Designing an antibody Fv against a bacterial ACT domain protein

The target is the UPF0735 ACT domain-containing protein H9Q81_07875: MNNKYLIVDKNIVPEYFEKVIEARDLIKNGKCTNVSEAVKIVGISRSTYYKYKDSVFLPSDNNIGKKALISMMLEDKSGALSEILNLLSSCECNIITINQNIPINGVASVVISLDVSKATTHIEDILDKLESSKYILSSRLVALG

The starting Fv, numbered sequentially along each chain, is: VH: QVQLQESGAELVRPGASVKLSCKASGYTSTLKLNNWVKQRPGQGLEWIGNINTGNGNINYNQKFKDKATLTVDKSSNTAYIQLSSPTSEDSAVYYCTRGAYSLRYWGQGTTLTVSA VL: DIQLTQSPALMSASPGEKVTMTCSASSSVLYVYWYQQKPRSSPKPWIYLTYYLKSGVPARFSGSGSGTSYSLTISSMEAEDAATYYCQQDSNDRWTFGGGTKLELK

The predicted pose of the binder on its target:
Amino acid sequence: MNNKYLIVDKNIVPEYFEKVIEARDLIKNGKCTNVSEAVKIVGISRSTYYKYKDSVFLPSDNNIGKKALISMMLEDKSGALSEILNLLSSCECNIITINQNIPINGVASVVISLDVSKATTHIEDILDKLESSKYILSSRLVALG
Amino acid sequence: QVQLQESGAELVRPGASVKLSCKASGYTSTLKLNNWVKQRPGQGLEWIGNINTGNGNINYNQKFKDKATLTVDKSSNTAYIQLSSPTSEDSAVYYCTRGAYSLRYWGQGTTLTVSA
Amino acid sequence: DIQLTQSPALMSASPGEKVTMTCSASSSVLYVYWYQQKPRSSPKPWIYLTYYLKSGVPARFSGSGSGTSYSLTISSMEAEDAATYYCQQDSNDRWTFGGGTKLELK
């Protein structure tokens, strides 16, 4: 599914692709009640909207093609790493590597690399969910790309 | 609905200590970093510092280290900022925010006016 | 601390015009974040991790840049886009903001 799309600079595609995305968002957010209202606001035809509404997307609409590197400090408690891995799995993240250093003063450093391309939520929500874990003392996104 | 509820506007005399509050509810109550941001009238944003509500660690912007004291009451999930010896330069809107990497969730702000 | 310099401090644009504003960092950062603020309102997260639009942000907005040079672009100005925009970075657990760019409708 994700391999059927190209990622292109907005400046080389028809301007109305951007308008299709805007119209779709107006309907999704409830700012418009129907397609006719939304397309009139953004300045495209209904036929243009229906032709492209399921074919054009922003990269920020999902995690397409994204890898993430997350560094975290965990309490050195039984089950702490398992909770983190279960949490990431529940978001449909594919864990690529795990590097856990020996604990110092009851705190373990862990670096996890992820494939987030199939994740069910945006990367910001994944990061917030990690910060909500009782075992995580801190976390930071090191790379996204 | 606002998930970070800040205390109401304050008018104080110079030198009278003041304490502003920010109560987290719903989803934001699970986030550990509580930040404070200052904005003077007609001016930009300044990060004051944050407090980790889970372990109590505090990071201050050095500019505010002698001005602001950050605390938290875990039982009520309420963060506080106390300003010592306020002057007219402390007259501003004070925002609380929560979020791990960006300042993702914002309260409505508390206006503090320090009389001349 | 890493200082962020936003340029211009004030700008105007007519509906339909392309708008670009910049955020320069005093040393290299990994990412910047953008916030939109309208009068009497708290800042709203707008663009995160340099490139990504928050949910509900119109597709006409984009972010770009790396290292010390970052920008926010509006492909076609709308009246509702008139606001002040702030960039922010969080390197070394120190959050700093740019001075802001006020965008007015011409």
């Amino acid at each position: 599914m994700n391999n059927k799309y190209l990622i292109v600079d907005k400046n080389i595609v028809p301007e109305y692709f951007e308008k299709v995305i805007e119209a779709r968002d107006l309907i999704k957010n409830g700012k418009c009640t129907n397609v006719s209202e939304a397309v009139k606001i953004v300045g495209i035809s209904r036929s243009t909207y229906y032709k492209y509404k399921d074919s054009v997307f922003l990269p920020s609409d999902n995690n397409i093609g994204k890898k993430a590197l997350i560094s975290m400090m965990l309490e050195d408690k039984s089950g702490a790493l398992s909770e983190i891995l279960n949490l990431l799995s529940s978001c449909e993240c594919n864990i690529i590597t795990i590097n856990q250093n020996i604990p110092i003063n009851g705190v373990a450093s862990v670096v996890i690399s992820l494939d987030v391309s199939k994740a069910t939520t945006h990367i910001e929500d994944i990061l917030d969910k990690l910060e909500s874990s009782k075992y995580i003392l801190s976390s930071r996104l090191v790379a996204l790309g | 609905q606002v998930q970070l509820q800040e205390s109401g506007a304050e008018l104080v005399r110079p030198g009278a200590s003041v304490k502003l509050s920010c109560k987290a509810s719903g989803y934001t109550s699970t986030l550990k970093l509580n930040n404070w941001v200052k904005q003077r009238p007609g001016q930009g944003l300044e990060w004051i510092g944050n407090i980790n509500t889970g372990n109590g660690n505090i990071n201050y912007n050095q500019k505010f280290k002698d001005k602001a004291t950050l605390t938290v009451d875990k039982s009520s999930n309420t963060a506080y900022i106390q300003l010592s010896s306020p002057t007219s330069e402390d007259s501003a809107v004070y925002y609380c925010t929560r979020g791990a990497y960006s300042l993702r969730y914002w309260g409505q702000g508390t206006t503090l006016t320090v009389s001349a | 601390d890493i200082q962020l310099t936003q340029s211009p401090a004030l700008m105007s644009a007519s509906p339909g015009e392309k708008v670009t504003m910049t955020c320069s960092a005093s040393s290299s950062v990994l990412y910047v974040y953008w916030y939109q603020q309208k009068p009497r309102s708290s800042p709203k997260p707008w663009i995160y991790l340099t490139y990504y639009l928050k949910s509900g942000v119109p597709a006409r907005f984009s972010g770009s840049g790396s290292g010390t040079s970052y920008s926010l672009t509006i492909s076609s100005m709308e009246a509702e886009d008139a606001a002040t925009y702030y960039c922010q970075q969080d390197s070394n657990d120190r959050w700093t903001f740019g001075g802001g760019t006020k965008l007015e409708l011409k």

All structures and binding effects described here are computed, not measured.

1. The first mutations are VH Y27Q, Y101L and L103P. Y27 rests against target D128, Y101 contacts target L127 and hydrogen-bonds to S139 and R140, and L103 has no lasting contact. Would you keep this variant or drop it? Prediction: keep it; modelled binding improves, and this becomes the parent sequence. VH L101 settles against target E124, L127 and L141, while Q27 and P103 make no regular contact. Leucine may suit this partly greasy spot between helix and strand, though the mutations share the credit.

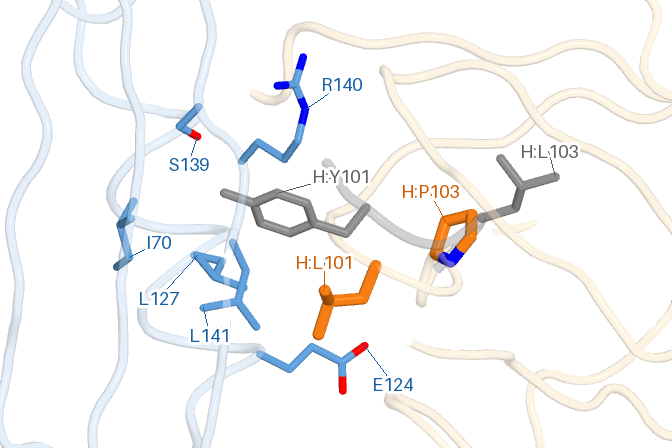
VH Y101L and L103P near target E124, L127 and L141, with old side chains gray, new ones orange and target residues blue. Only one of the repeated predictions is pictured each time, with dashes for its possible hydrogen bonds; the text follows the consensus of the predictions, so the two can differ.

2. Next come VH L33W, VL L49Y and VL L53F. VH L33 bonds to target E131 through its backbone, while VL L49 and L53 meet target L141 and L58. Is it true that these mutations would impair recognition? Prediction: true, and severely, so the parent stays. The variant cannot be placed reliably on the target. Three larger rings may crowd the interface, but that is a guess.

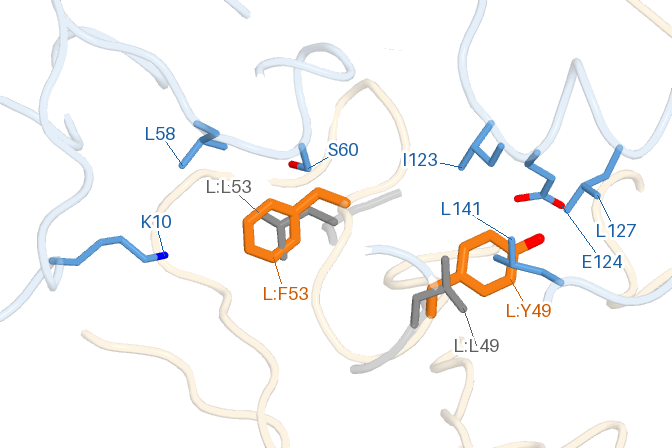
VL L49Y and L53F with target L58, I123 and L141.

3. VH L33D now joins VL Y48T and S55D. VH L33 has its backbone bond, VL Y48 grazes target H122 to E124, and VL S55 grazes target N29. Does this strengthen, weaken or preserve binding? Prediction: it weakens it, by this estimate. VH D33 keeps the bond to target E131, VL T48 meets target E124, and VL D55 brushes target H122. Two extra negative charges may be unwelcome beside an acidic helix.

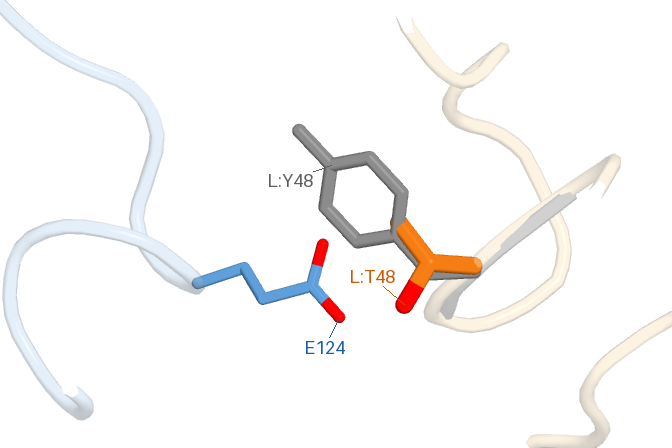
VL Y48T beside target E124, with the old binder overlaid on the new pose.

4. Consider VH K32R, VH L33F and VL Y52S. VH K32 hydrogen-bonds to the backbone of target E131, S133 and I136, VH L33 bonds to E131, and VL Y52 lies against target S60, K66 and L144. Is the interaction likely to be reinforced? Prediction: no, likely undermined. VH R32 and F33 touch target E131 without those bonds, and VL S52 only skims target S60. Losing both hydrogen bonds and a broad aromatic contact could explain the decline.

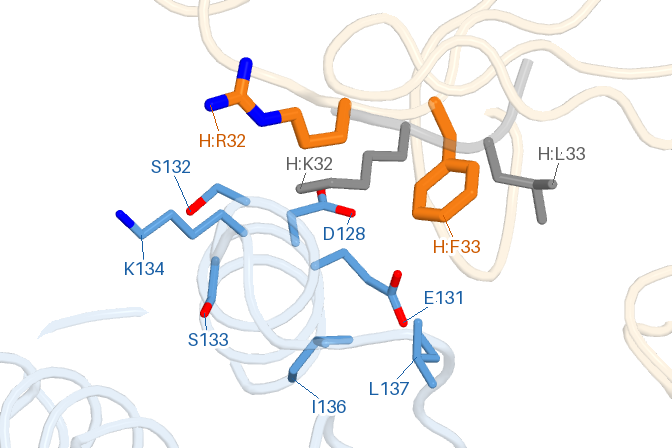
VH K32R and L33F near target E131, S132 and I136.

5. This round combines VH L33V, VL Y48L and VL L53R, at positions that touch target E131, E124 (lightly) and L58, respectively. Does binding go up, down or stay flat? Prediction: down. VH V33 keeps its backbone bond, VL L48 remains marginal, and VL R53 forms salt bridges with target D25 and D61. However, the bridge from VL K54 to target E124 disappears, along with two hydrogen bonds, so the new pairs may not repay what is disturbed.

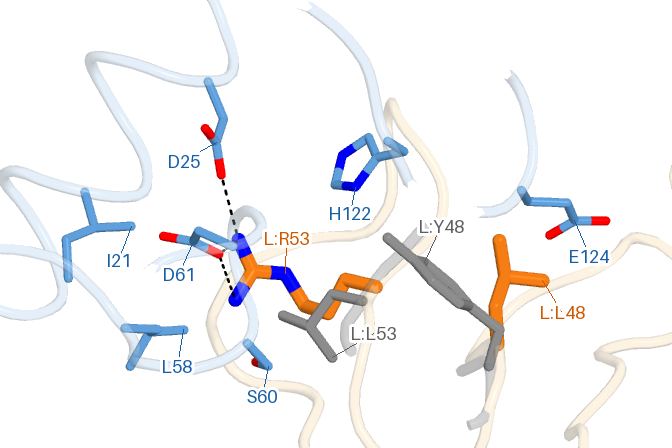
VL L53R and Y48L with target D25, L58, D61 and E124.

6. Take VH A100K, VH L101Y and VL N92Y. VH A100 contacts target L127 and D128, VH L101 contacts target E124, L127 and L141, and VL N92 brushes target R140. Keep or drop? Prediction: drop it; modelled binding suffers. VH K100 and Y101 hydrogen-bond to the target strand at S139 and L141, and VL Y92 leans on target R140. Meanwhile, VH K32 and L33 lose their backbone bonds to target E131, suggesting that the larger residues unsettle the grip on the helix.

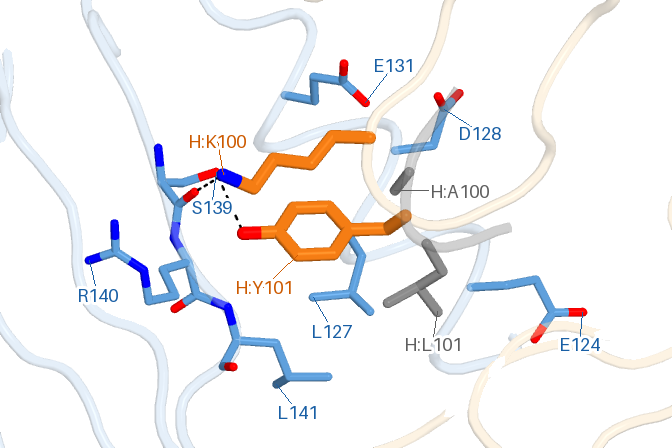
VH L101Y and A100K among target L127, E131, S139 and L141.

7. Now try VH L31K, G54A and N55I. L31 rests on target D128 and E131, G54 has no regular partner, and N55 grazes target L137. Would recognition be impaired? Prediction: no, it would improve, and all three enter the parent sequence. VH K31 makes a salt bridge and a backbone-directed hydrogen bond with target D128, while VH A54 and I55 cover target L137. Both changes look complementary, placing positive charge by an acid and hydrocarbon by a leucine, but this round cannot separate them.

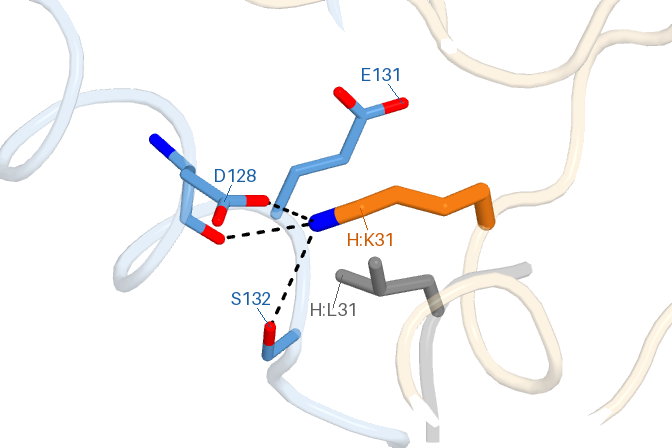
VH L31K beside target D128, E131 and S132.

8. The mutations are VH T30I, VH G99W and VL S91R. VH T30 touches target S132, VH G99 lies just within reach of target E131, and VL S91 has no lasting contact. What is your best estimate: stronger, weaker or preserved? Prediction: much weaker, with no trustworthy model of the complex. Tryptophan in place of glycine could distort CDR-H3, but the cause is unresolved.

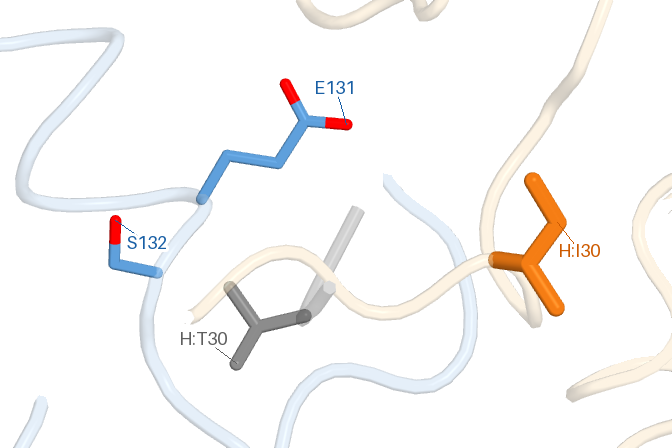
VH T30I near target E131 and S132, with the variant overlaid on the earlier pose.

9. Here VH K31L accompanies A100K and L101Y. K31 pairs with target D128, the backbones of A100 and L101 bond to target E131, and L101 also contacts target L127 and S139 to L141. Is reinforcement likely? Prediction: no, the interaction is likely badly undermined. VH L31 only brushes target S132, and VH K100 and Y101 bond to the strand's backbone instead of E131. Giving up several helix anchors together is the probable cost.

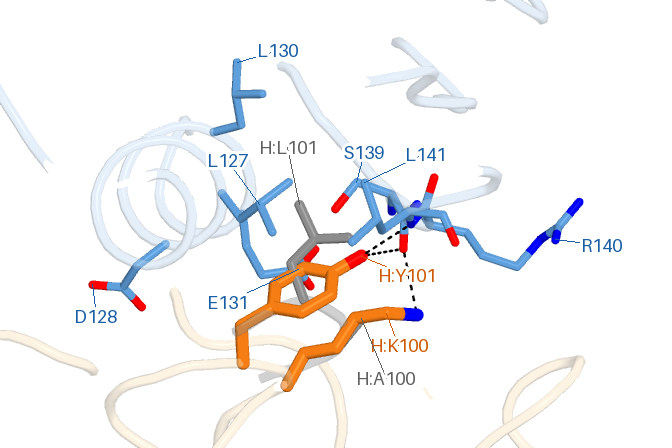
VH L101Y and A100K with target L127, E131 and S139 to L141.

10. VH K31S alone replaces the lysine that pairs with target D128 and rests on E131. Up, down or flat? Prediction: sharply down. Serine makes only faint contact with target E131, and VH A100 and L101 lose their backbone bonds to it too. This single mutation shows that the lysine matters in the model, probably through both reach and charge.

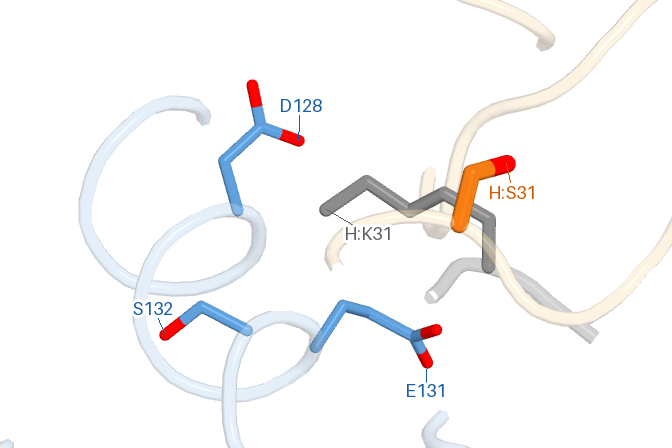
VH K31S beside target D128, E131 and S132.

11. Turn to VL L30Y, K54Y and N92H. L30 skims target V142 and A143, K54 forms a salt bridge with target E124, and N92 skims target R140. Would you keep this variant? Prediction: drop it; modelled binding suffers. VL Y30 loses contact, while Y54 and H92 touch the target only lightly. VL S55 gains a hydrogen bond to target E124, but this may be a poor substitute for the charge pair.

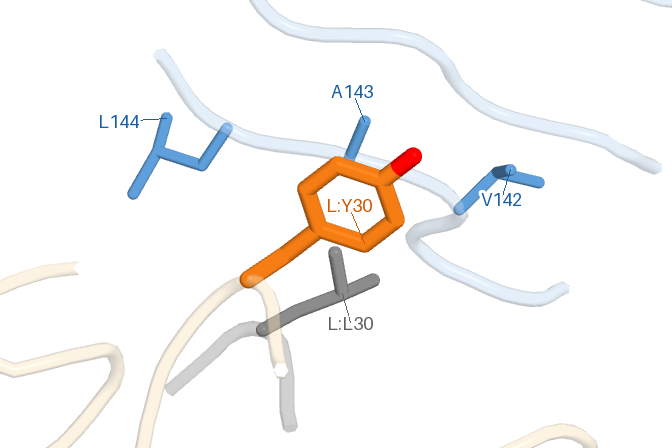
VL L30Y near target V142, A143 and L144.

12. VL Y31V shrinks a side chain that lies against target L141. Is it true that recognition would be impaired? Prediction: not true; it would improve, making this the parent sequence. Valine just grazes target L144, but VL L30 now meets target L141, and VH Q27 and S102 gain side-chain hydrogen bonds to target D128 and E124. Removing the ring may let neighbouring residues seat better.

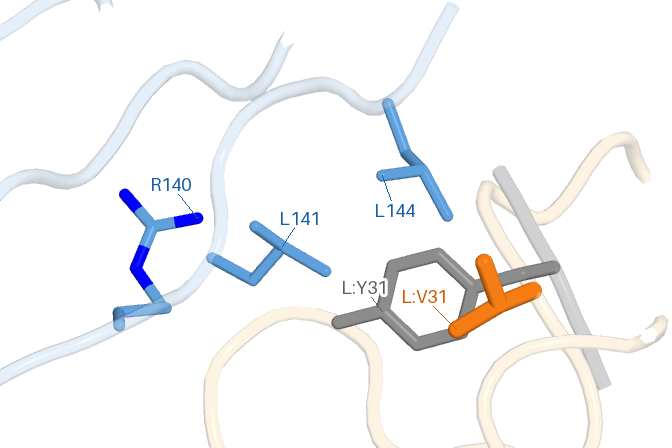
VL Y31V near target R140, L141 and L144.

13. VH A100K and L101Y now come with P103R. A100 and L101 bond to target E131, L101 also nestles between L127 and the strand, and P103 rests on target E124 and D128. Does this strengthen, weaken or preserve binding? Prediction: it greatly weakens it, by this estimate. VH R103 bridges to target D125 and D128, and VH K100 and Y101 bond to the strand. Yet the backbone bonds to E131 vanish, and VH Q27 and K31 lose hydrogen bonds to D128, suggesting that the enlarged loop displaces better contacts.

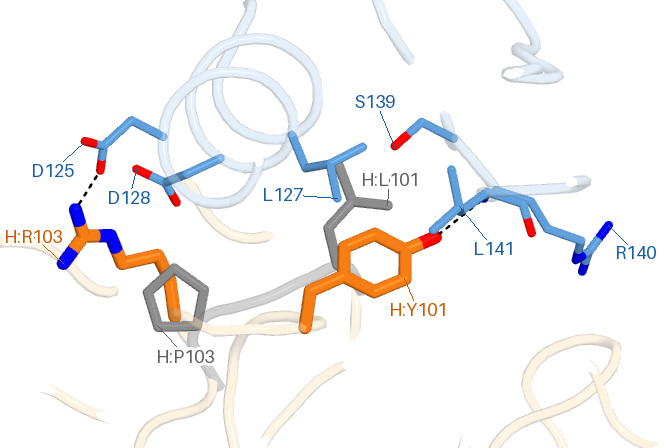
VH L101Y and P103R with target D125, L127, D128 and L141, with the old binder overlaid on the new pose.

14. VH L101Y by itself replaces the leucine contacting target L127, E131 and S139 to L141. Is the interaction likely to be reinforced? Prediction: no, likely undermined. Tyrosine keeps most of those neighbours and adds hydrogen bonds to target S139 and L141, but loses the one to E131. VH Q27, P103 and Y105 also lose helix contacts. As the earlier tyrosine variants suggest, a compact fit seems worth more here than extra strand bonds.

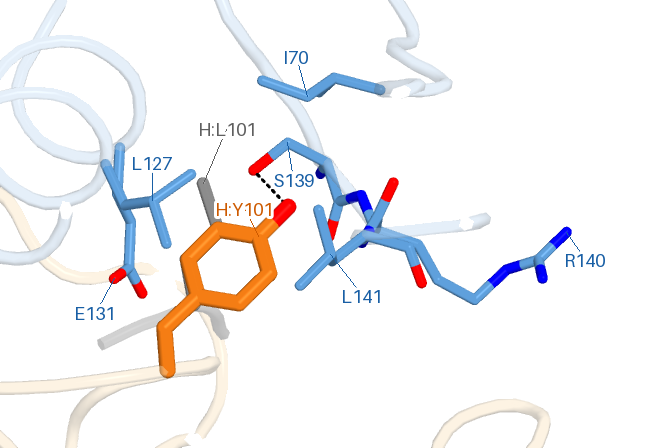
VH L101Y among target L127, E131 and S139 to L141.

15. VH N52Y changes an asparagine that hydrogen-bonds to the backbone of target L137. Is the effect up, down or flat? Prediction: down. Tyrosine lies against target S138 without that bond, and VH S102 loses its bond to target E124. A small amide probably matches this exposed backbone better than a ring does.

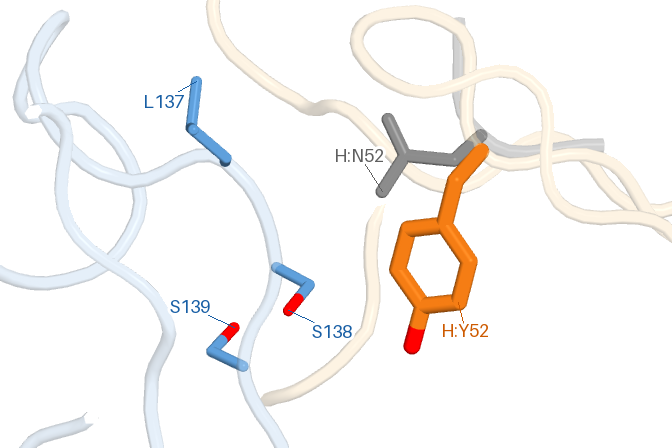
VH N52Y beside target L137, S138 and S139.

16. VH K32R swaps a lysine that hydrogen-bonds to the backbone of target I136. Keep or drop? Prediction: either way; modelled binding hardly shifts, and the parent retains lysine. Arginine holds that bond, adds one to target K134 and touches L137, while VH Q27 lets go of target D128. Either long, basic side chain appears able to serve this loop.

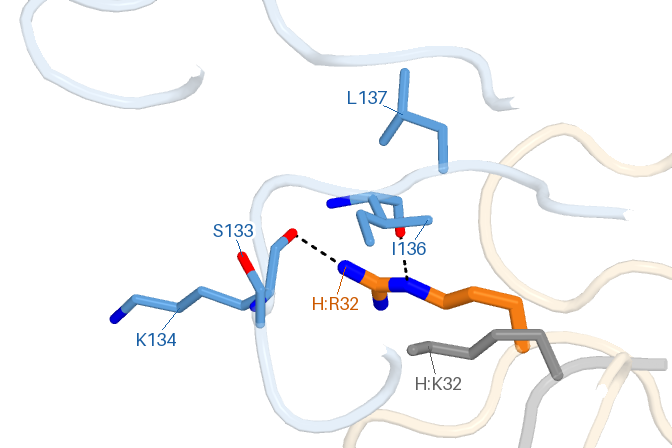
VH K32R near target K134, I136 and L137.

17. VH Q27Y, K31L and N34S come together. Q27 hydrogen-bonds to target D128, K31 forms its salt bridge there, and N34 has no regular contact. Would recognition be impaired? Prediction: yes, it would, so the parent stays. VH Y27 contacts target D128 and S132, VH L31 retains only target E131, and VH S34 remains unengaged. The missing salt bridge is a plausible cause, since every replacement of K31 fares worse.

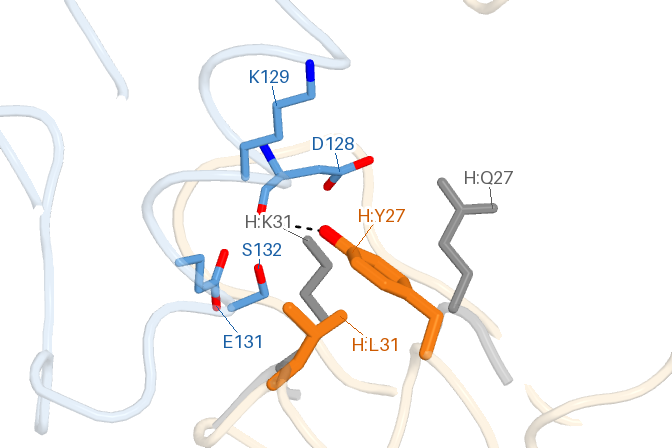
VH K31L and Q27Y with target D128, E131 and S132.

The best design is the parent from round 12, carrying VH Y27Q, L31K, G54A, N55I, Y101L and L103P, plus VL Y31V. Its interface is modelled confidently, and its predicted binding is far better than that of the starting Fv.

Its sequence is: VH: QVQLQESGAELVRPGASVKLSCKASGQTSTKKLNNWVKQRPGQGLEWIGNINTAIGNINYNQKFKDKATLTVDKSSNTAYIQLSSPTSEDSAVYYCTRGALSPRYWGQGTTLTVSA VL: DIQLTQSPALMSASPGEKVTMTCSASSSVLVVYWYQQKPRSSPKPWIYLTYYLKSGVPARFSGSGSGTSYSLTISSMEAEDAATYYCQQDSNDRWTFGGGTKLELK

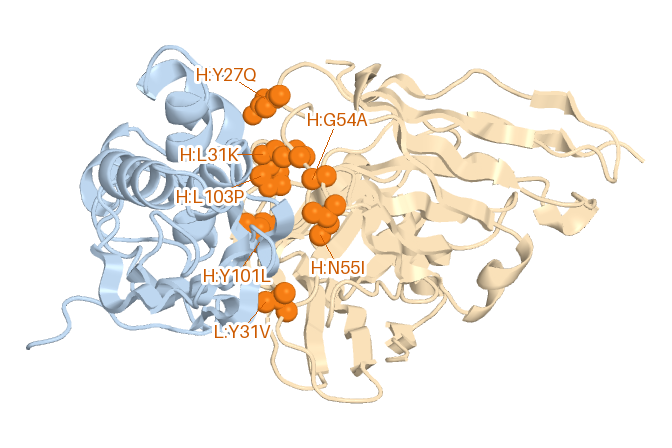
The final complex, with the target pale blue, the binder pale orange and side chains that differ from the start as orange spheres.

The predictions favor a binder that grips the target's acidic helix at E124, D128 and E131 while covering the hydrophobic residues nearby. The clearest preferences are lysine at VH 31 for target D128, leucine over tyrosine at VH 101 between target L127 and L141, asparagine over tyrosine at VH 52 for the backbone of target L137, and valine over tyrosine at VL 31. VH 32 accepts lysine or arginine.

Evidence from combined mutations is less direct, but supports lysine at VL 54 for target E124, hydrophobic VH I55 for target L137, and aromatic VL Y52 for target S60 and K66. It also favors compact VH A100 and P103 against the helix. The models argue against added bulk in CDR-H3, extra acids near the helix, and new salt bridges or strand hydrogen bonds that come at the expense of the existing helix contacts.